User: The target is large ribosomal subunit protein uL23 from the Asgard group.

Target sequence: MRDPNLIVLGPVVTEASLDAVDNENKLTFFVARDANKNTIKWAVETLYDVVVEKVNTLILPDGRKKAFVRLAPEYSAADVATQLGIF

Starting minibinder sequence: SLEEELRAELKRQYAPLLQRLRQRLRELRRQIKESTSEEERRRLKRQFRANKRAIVKSYDKIMDPGASPEEIRAQIAAAEEYLASQ

Reply: Every structure and effect described here comes from computational prediction, not measurement.

User: Do tyrosine in place of the binder's Phe48 and arginine in place of its Lys52 improve binding, or are they a liability?

Reply: Phe48 grazes target Asp22, while Lys52 rests on target Leu18 and forms a salt bridge with Asp19. The pair is predicted to be a severe liability, so the start remains the working design. No reliable binding position emerges, although arginine preserves the charge, and either mutation could be responsible.

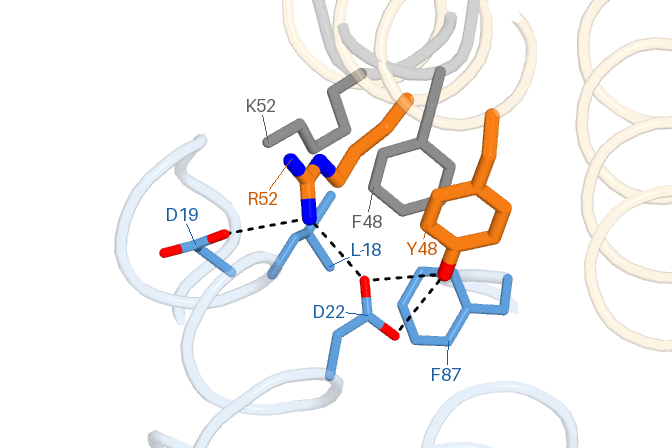
Arginine replacing Lys52 and tyrosine replacing Phe48, with old side chains gray, new ones orange, and target Leu18, Asp19, Asp22 and Phe87 blue. Only one of the repeated predictions is pictured each time, with dashes for its possible hydrogen bonds; the text goes by what most predictions agree on, which may be fewer bonds.

User: Do valine in place of Arg22 and leucine in place of Phe48 favour binding or disfavour it?

Reply: Arg22 lies against target Gly85 and Phe87, hydrogen bonding to the glycine's backbone, and Phe48 brushes target Asp22. The prediction favours this mutant, which becomes the working design. Val22 meets target Ile86 and Phe87, Leu48 stays peripheral, and binder Lys52 gains a salt bridge to target Asp22. Nonpolar packing or the added charge pairing may help.

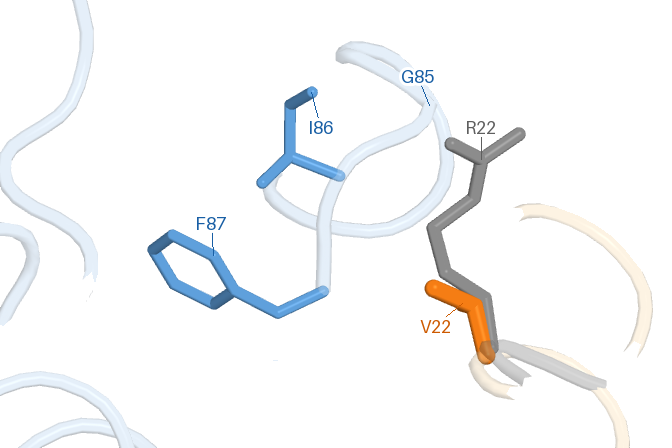
Valine replacing Arg22, beside target Gly85, Ile86 and Phe87.

User: With lysine in place of Leu48, lysine in place of Arg53 and glutamine in place of Val56, how does the binder compare with the working design?

Reply: Leu48 skims target Asp22, Arg53 leans on target Glu15, and Val56 sits against target Thr14 and Glu15. The mutant is predicted to bind far worse and cannot be placed with confidence. A longer, polar side chain may fit poorly at 56, though that change is not isolated.

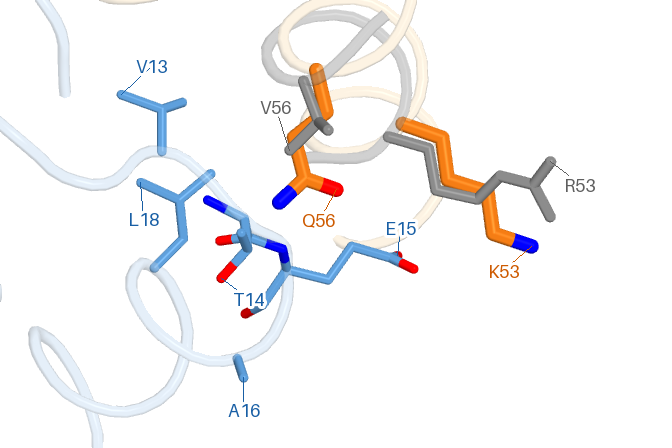
Glutamine replacing Val56 and lysine replacing Arg53, overlaid on the earlier pose near target Thr14 and Glu15.

User: Estimate whether asparagine in place of Arg29, with histidine in place of Val56, improves, impairs or maintains binding.

Reply: Arg29 forms a salt bridge with target Asp22 and touches Ala78, while Val56 contacts target Thr14 and Glu15. The pair likely impairs binding greatly, as modelled. No dependable complex forms, perhaps because the salt bridge is lost or the histidine ring crowds its neighbours.

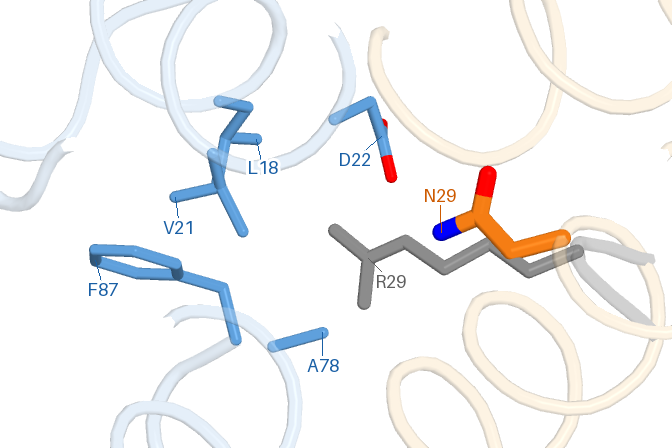
Asparagine replacing Arg29, overlaid on the earlier pose near target Asp22 and Ala78.

User: Are serine in place of Leu25 and asparagine in place of Arg53 an improvement or a liability?

Reply: Leu25 lies against target Phe87, and Arg53 against target Glu15. The mutations are a large predicted liability, leaving the binder's placement uncertain. Both shorten side chains, plausibly removing nonpolar cover from an aromatic ring and positive charge from beside an acid.

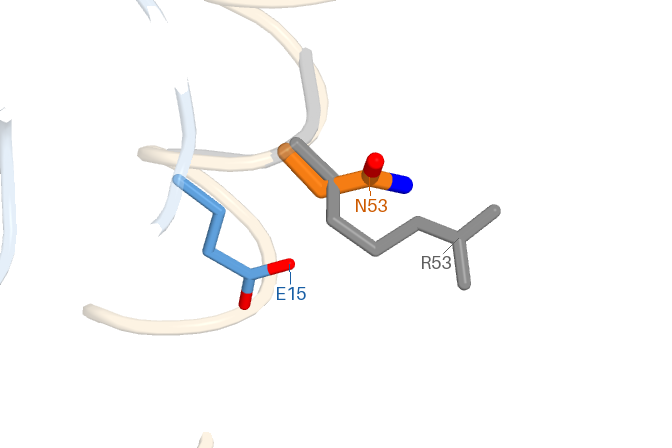
Asparagine replacing Arg53, beside target Glu15.

User: Do glutamate in place of Arg29, alanine in place of Arg49 and arginine in place of Asp60 favour binding or disfavour it?

Reply: Arg29 pairs with target Asp22 and reaches Ala78, Arg49 has no steady partner, and Asp60 grazes target Val13. The mutations are computed to disfavour binding strongly. There is no trustworthy arrangement to inspect, but repulsion between Glu29 and target Asp22 is a reasonable suspect.

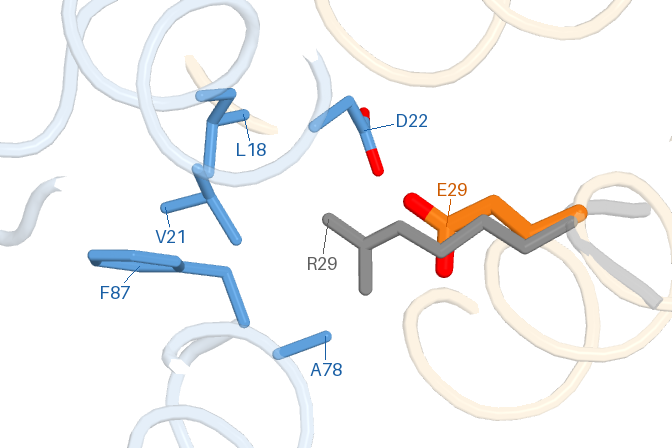
Glutamate replacing Arg29, overlaid on the earlier pose near target Asp22 and Ala78.

User: With tyrosine in place of Val22 and methionine in place of Lys52, how does binding compare?

Reply: Val22 touches target Ile86 and Phe87, while Lys52 lies on target Leu18 and pairs with Asp19 and Asp22. Predicted binding is comparable, so the working design stays. Tyr22 keeps the same partners, and Met52 rests on target Leu18 and Asp19. Binder Arg29 gains contact with target Val21 and a hydrogen bond to the Leu18 backbone, which may help offset the lost salt bridges.

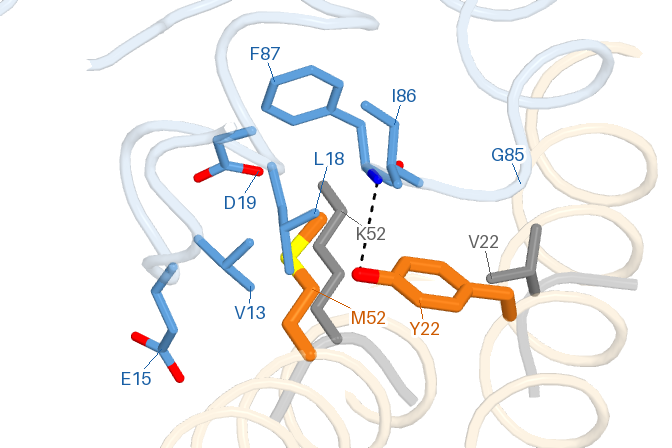
Methionine replacing Lys52 and tyrosine replacing Val22, with target Leu18, Asp19, Ile86 and Phe87.

User: Estimate whether isoleucine in place of Arg26, with lysine in place of Val56, improves, impairs or maintains binding.

Reply: Arg26 rests on target Thr82, and Val56 on target Thr14 and Glu15. The pair is expected to impair binding severely, with no convincing docked position. Another poor result involving Val56 suggests that its site prefers a compact side chain, though each has come with other mutations.

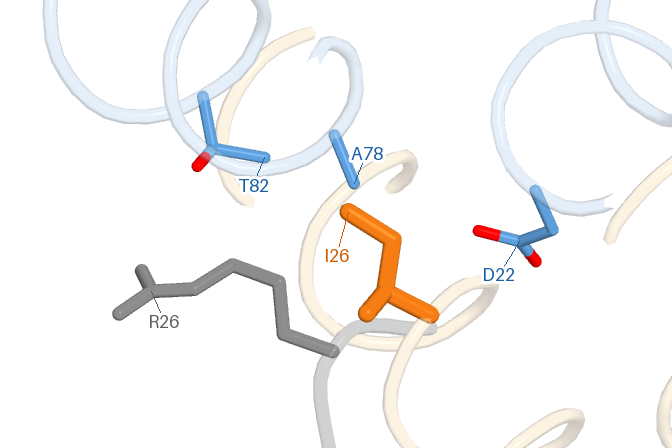
Isoleucine replacing Arg26, with target Asp22, Ala78 and Thr82.

User: Do arginine in place of Glu9 and glutamate in place of Gln23 improve binding, or are they a liability?

Reply: Both original residues sit on the first helix without lasting target contacts. The prediction is neutral, and neither mutation is kept. The replacements also find no partners, which may explain the indifference, although binder Arg26 gains a hydrogen bond to target Thr82.

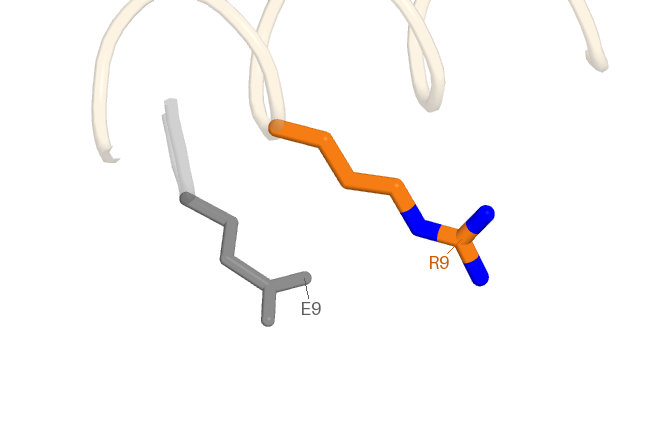
Arginine replacing Glu9, with no target residue close enough to draw.

User: Do aspartate in place of Lys52 and tryptophan in place of Tyr59 favour binding or disfavour it?

Reply: Lys52 engages target Leu18, Asp19 and Asp22, while Tyr59 lies against target Val13 and Ile86. The prediction strongly disfavours the pair and leaves the complex unresolved. Aspartate would probably be repelled by those acids, and tryptophan's larger ring may add a poor fit.

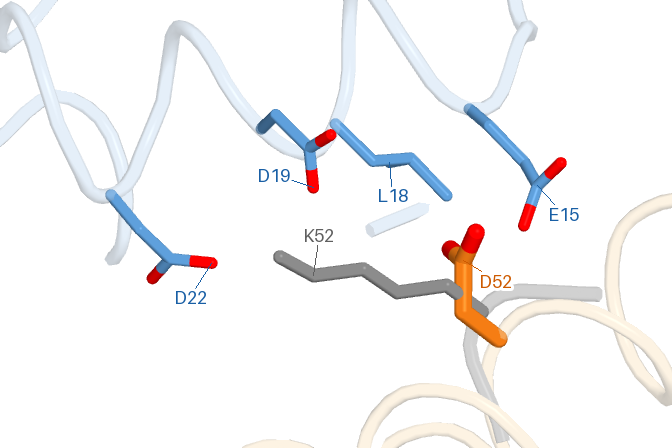
Aspartate replacing Lys52, overlaid on the earlier pose near target Leu18, Asp19 and Asp22.

User: With glutamate in place of Leu17, alanine in place of Arg26 and lysine in place of Glu38, how does the binder compare?

Reply: Of these, only Arg26 has a steady partner, target Thr82. The mutant is predicted to bind worse than the working design. Ala26 scarcely reaches that threonine, and binder Val56 loses contact with target Glu15. Reduced packing may contribute, as may indirect effects of the other mutations.

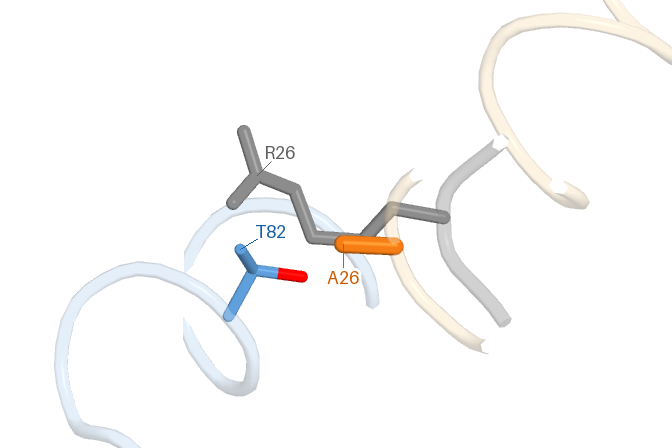
Alanine replacing Arg26, beside target Thr82.

User: Estimate the effect on binding of valine in place of Leu25, valine in place of the binder's Ala78 and leucine in place of its Tyr82.

Reply: Leu25 contacts target Phe87, while the others sit on the third helix without steady target contacts. The set likely impairs predicted binding. None of the replacements holds a target contact, so valine's shorter reach at 25 may matter, as may altered packing within the binder.

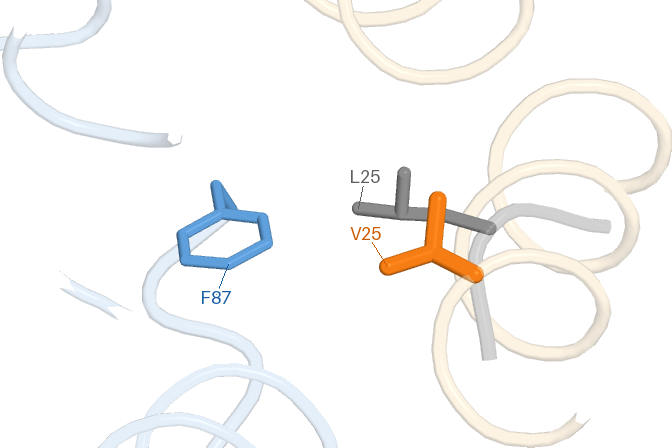
Valine replacing Leu25, beside target Phe87.

User: Are tyrosine in place of Leu25 and valine in place of Ile55 an improvement or a liability?

Reply: Leu25 meets target Phe87, and Ile55 meets target Leu18. The pair is a major liability in the prediction. Val55 keeps its partner, but Tyr25 hydrogen bonds to target Asp22, the binder shifts, and its Arg53 leaves target Glu15. The bulky tyrosine may be forcing a poorer alignment.

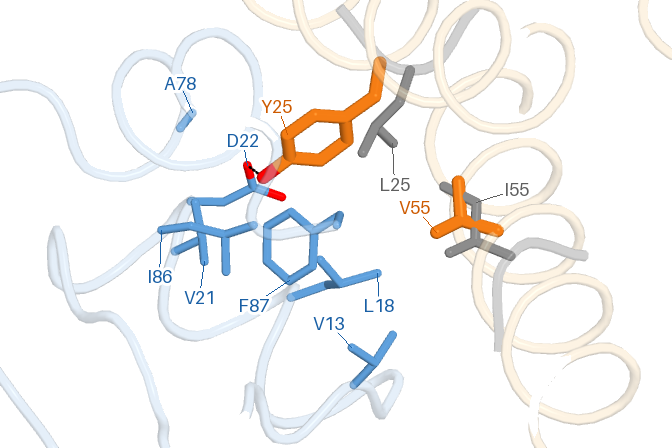
Tyrosine replacing Leu25 and valine replacing Ile55, with target Leu18, Asp22 and Phe87.

User: Do methionine in place of the binder's Leu18 and alanine in place of Lys52 favour binding or disfavour it?

Reply: Binder Leu18 brushes target Gly85 and Ile86, while Lys52 covers target Leu18 and pairs with Asp19 and Asp22. The mutations strongly disfavour modelled binding. Met18 has no lasting contact, and Ala52 hardly reaches target Leu18. Methionine at 52 also lacks the salt bridges but is tolerated in its mutant, so a long side chain's packing may matter here.

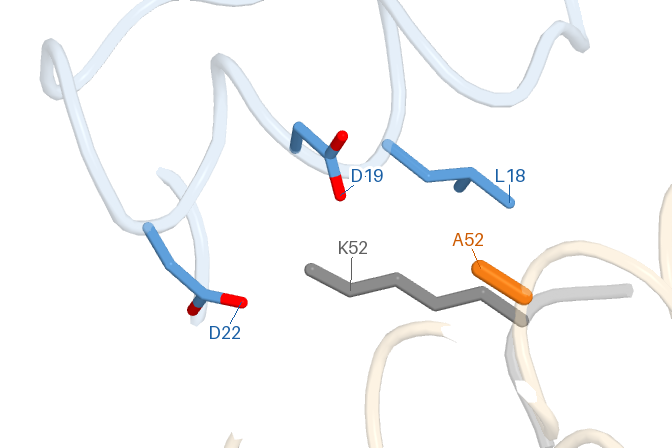
Alanine replacing Lys52, beside target Leu18, Asp19 and Asp22.

User: With serine in place of Val22, glutamate in place of Arg26 and lysine in place of Arg49, how does binding compare?

Reply: Val22 rests on target Ile86 and Phe87, Arg26 touches target Thr82, and Arg49 has no regular partner. The mutant is predicted to bind better and becomes the working design. Ser22 only grazes target Phe87, Glu26 keeps the threonine contact, and Lys49 forms a salt bridge with target Asp19. That bridge may outweigh the lost packing, though no mutation can be credited alone.

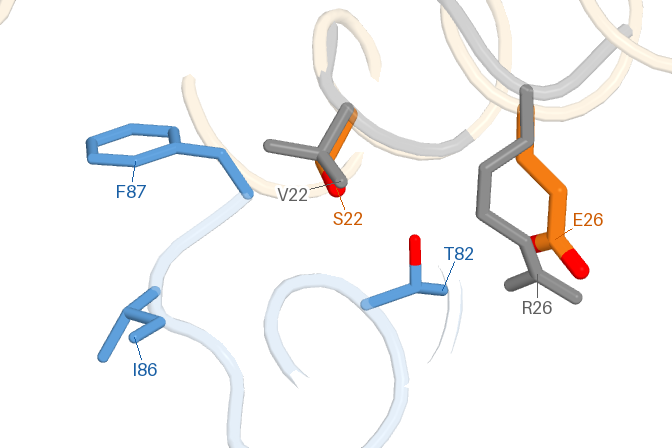
Serine replacing Val22 and glutamate replacing Arg26, with target Thr82, Ile86 and Phe87.

User: Estimate whether alanine in place of Lys49, with methionine in place of Val56, improves, impairs or maintains binding.

Reply: Lys49 pairs with target Asp19, and Val56 nestles against target Val13, Thr14 and Glu15. The pair is expected to impair binding greatly. Ala49 loses the salt bridge, while Met56 keeps valine's partners. The missing charge, methionine's extra bulk or both could be responsible.

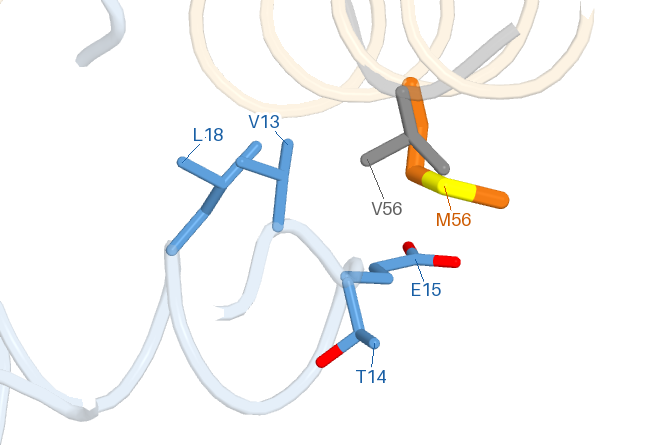
Methionine replacing Val56, beside target Val13, Thr14, Glu15 and Leu18.

User: Do arginine in place of Glu34 and valine in place of Ile55 improve binding, or are they a liability?

Reply: Glu34 has no steady target contact, and Ile55 lies on target Leu18. The computed effect is neutral, so the working design stays. Val55 preserves that contact and Arg34 adds none. This tolerance points to Tyr25 as the likelier problem in the earlier mutant containing Val55.

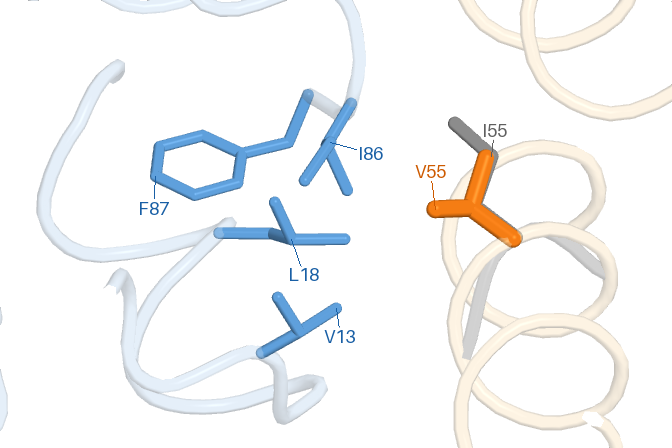
Valine replacing Ile55, with target Val13, Leu18, Ile86 and Phe87.

User: Do aspartate in place of Glu26 and alanine in place of Asp60 favour binding or disfavour it?

Reply: Glu26 rests on target Thr82, and Asp60 skims target Val13. The mutations are predicted to favour binding, and both join the working design. Yet Asp26 sits near the like charge of target Asp79, and Ala60 has no steady partner. The contacts do not explain the gain.

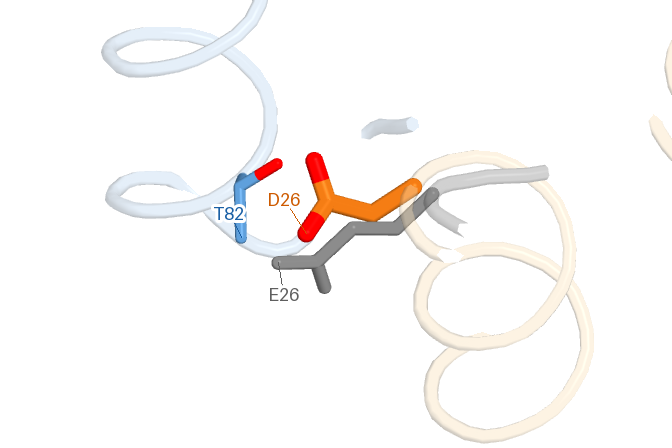
Aspartate replacing Glu26, beside target Thr82.

User: With isoleucine in place of Leu25 and leucine in place of Arg53, how does the binder compare?

Reply: In the working design, Leu25 now lacks a steady target contact, while Arg53 forms a salt bridge with target Glu15. Predicted binding is worse, so neither mutation is kept. Ile25 reaches target Phe87, and Leu53 touches Glu15 without pairing charges. Binder Asp26 leaves target Asp79 to hydrogen bond with Thr82, and binder Tyr59 meets target Ile86. Losing the salt bridge may outweigh these gains.

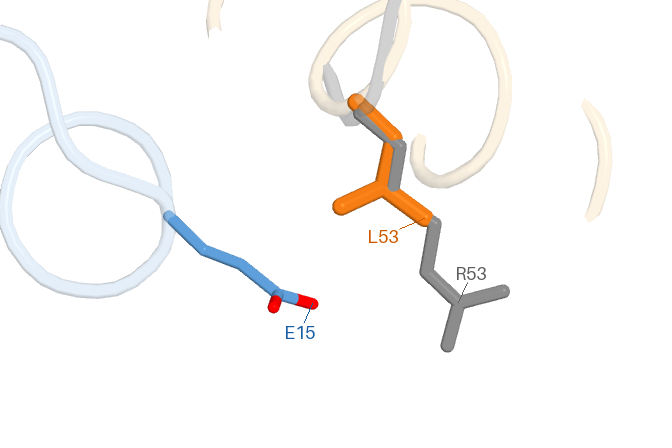
Leucine replacing Arg53, beside target Glu15.

User: Which design ranks best overall?

Reply: The one carrying Ser22, Asp26, Leu48, Lys49 and Ala60. It is predicted to bind far better than the start, with a confidently modelled interface.

Its sequence: SLEEELRAELKRQYAPLLQRLSQRLDELRRQIKESTSEEERRRLKRQLKANKRAIVKSYAKIMDPGASPEEIRAQIAAAEEYLASQ

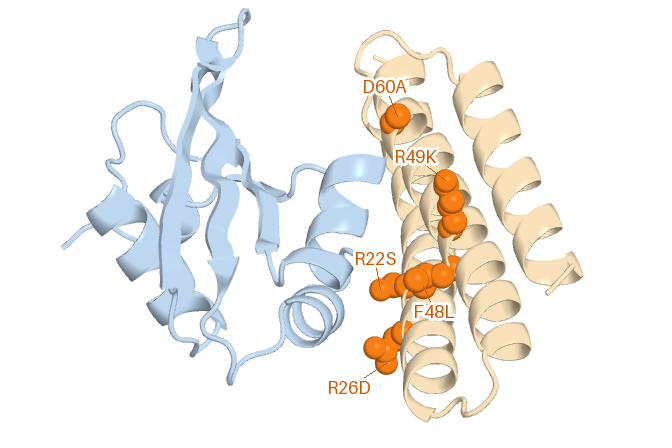
The whole final complex, with the target pale blue, the binder pale orange and side chains that differ from the start as orange spheres.

User: What does this target want from a binder?

Reply: The predictions favour long, positive side chains facing the target's acidic helix: binder Arg29 at target Asp22, Lys52 at Asp19 and Asp22, and Arg53 at Glu15. Lysine at 49 may also help. Nonpolar packing accompanies these charges, with binder Lys52 and Ile55 on target Leu18, Val56 on Thr14, and Tyr59 on Val13. Methionine at 52 and valine at 55 appear tolerable, and binder position 22 accepts varied side chains.

They argue against acids at binder positions 29 and 52, a very short side chain at 52, anything larger than valine at 56, and replacing Leu25 or Arg53. Because every mutant combines mutations, these preferences remain inferences.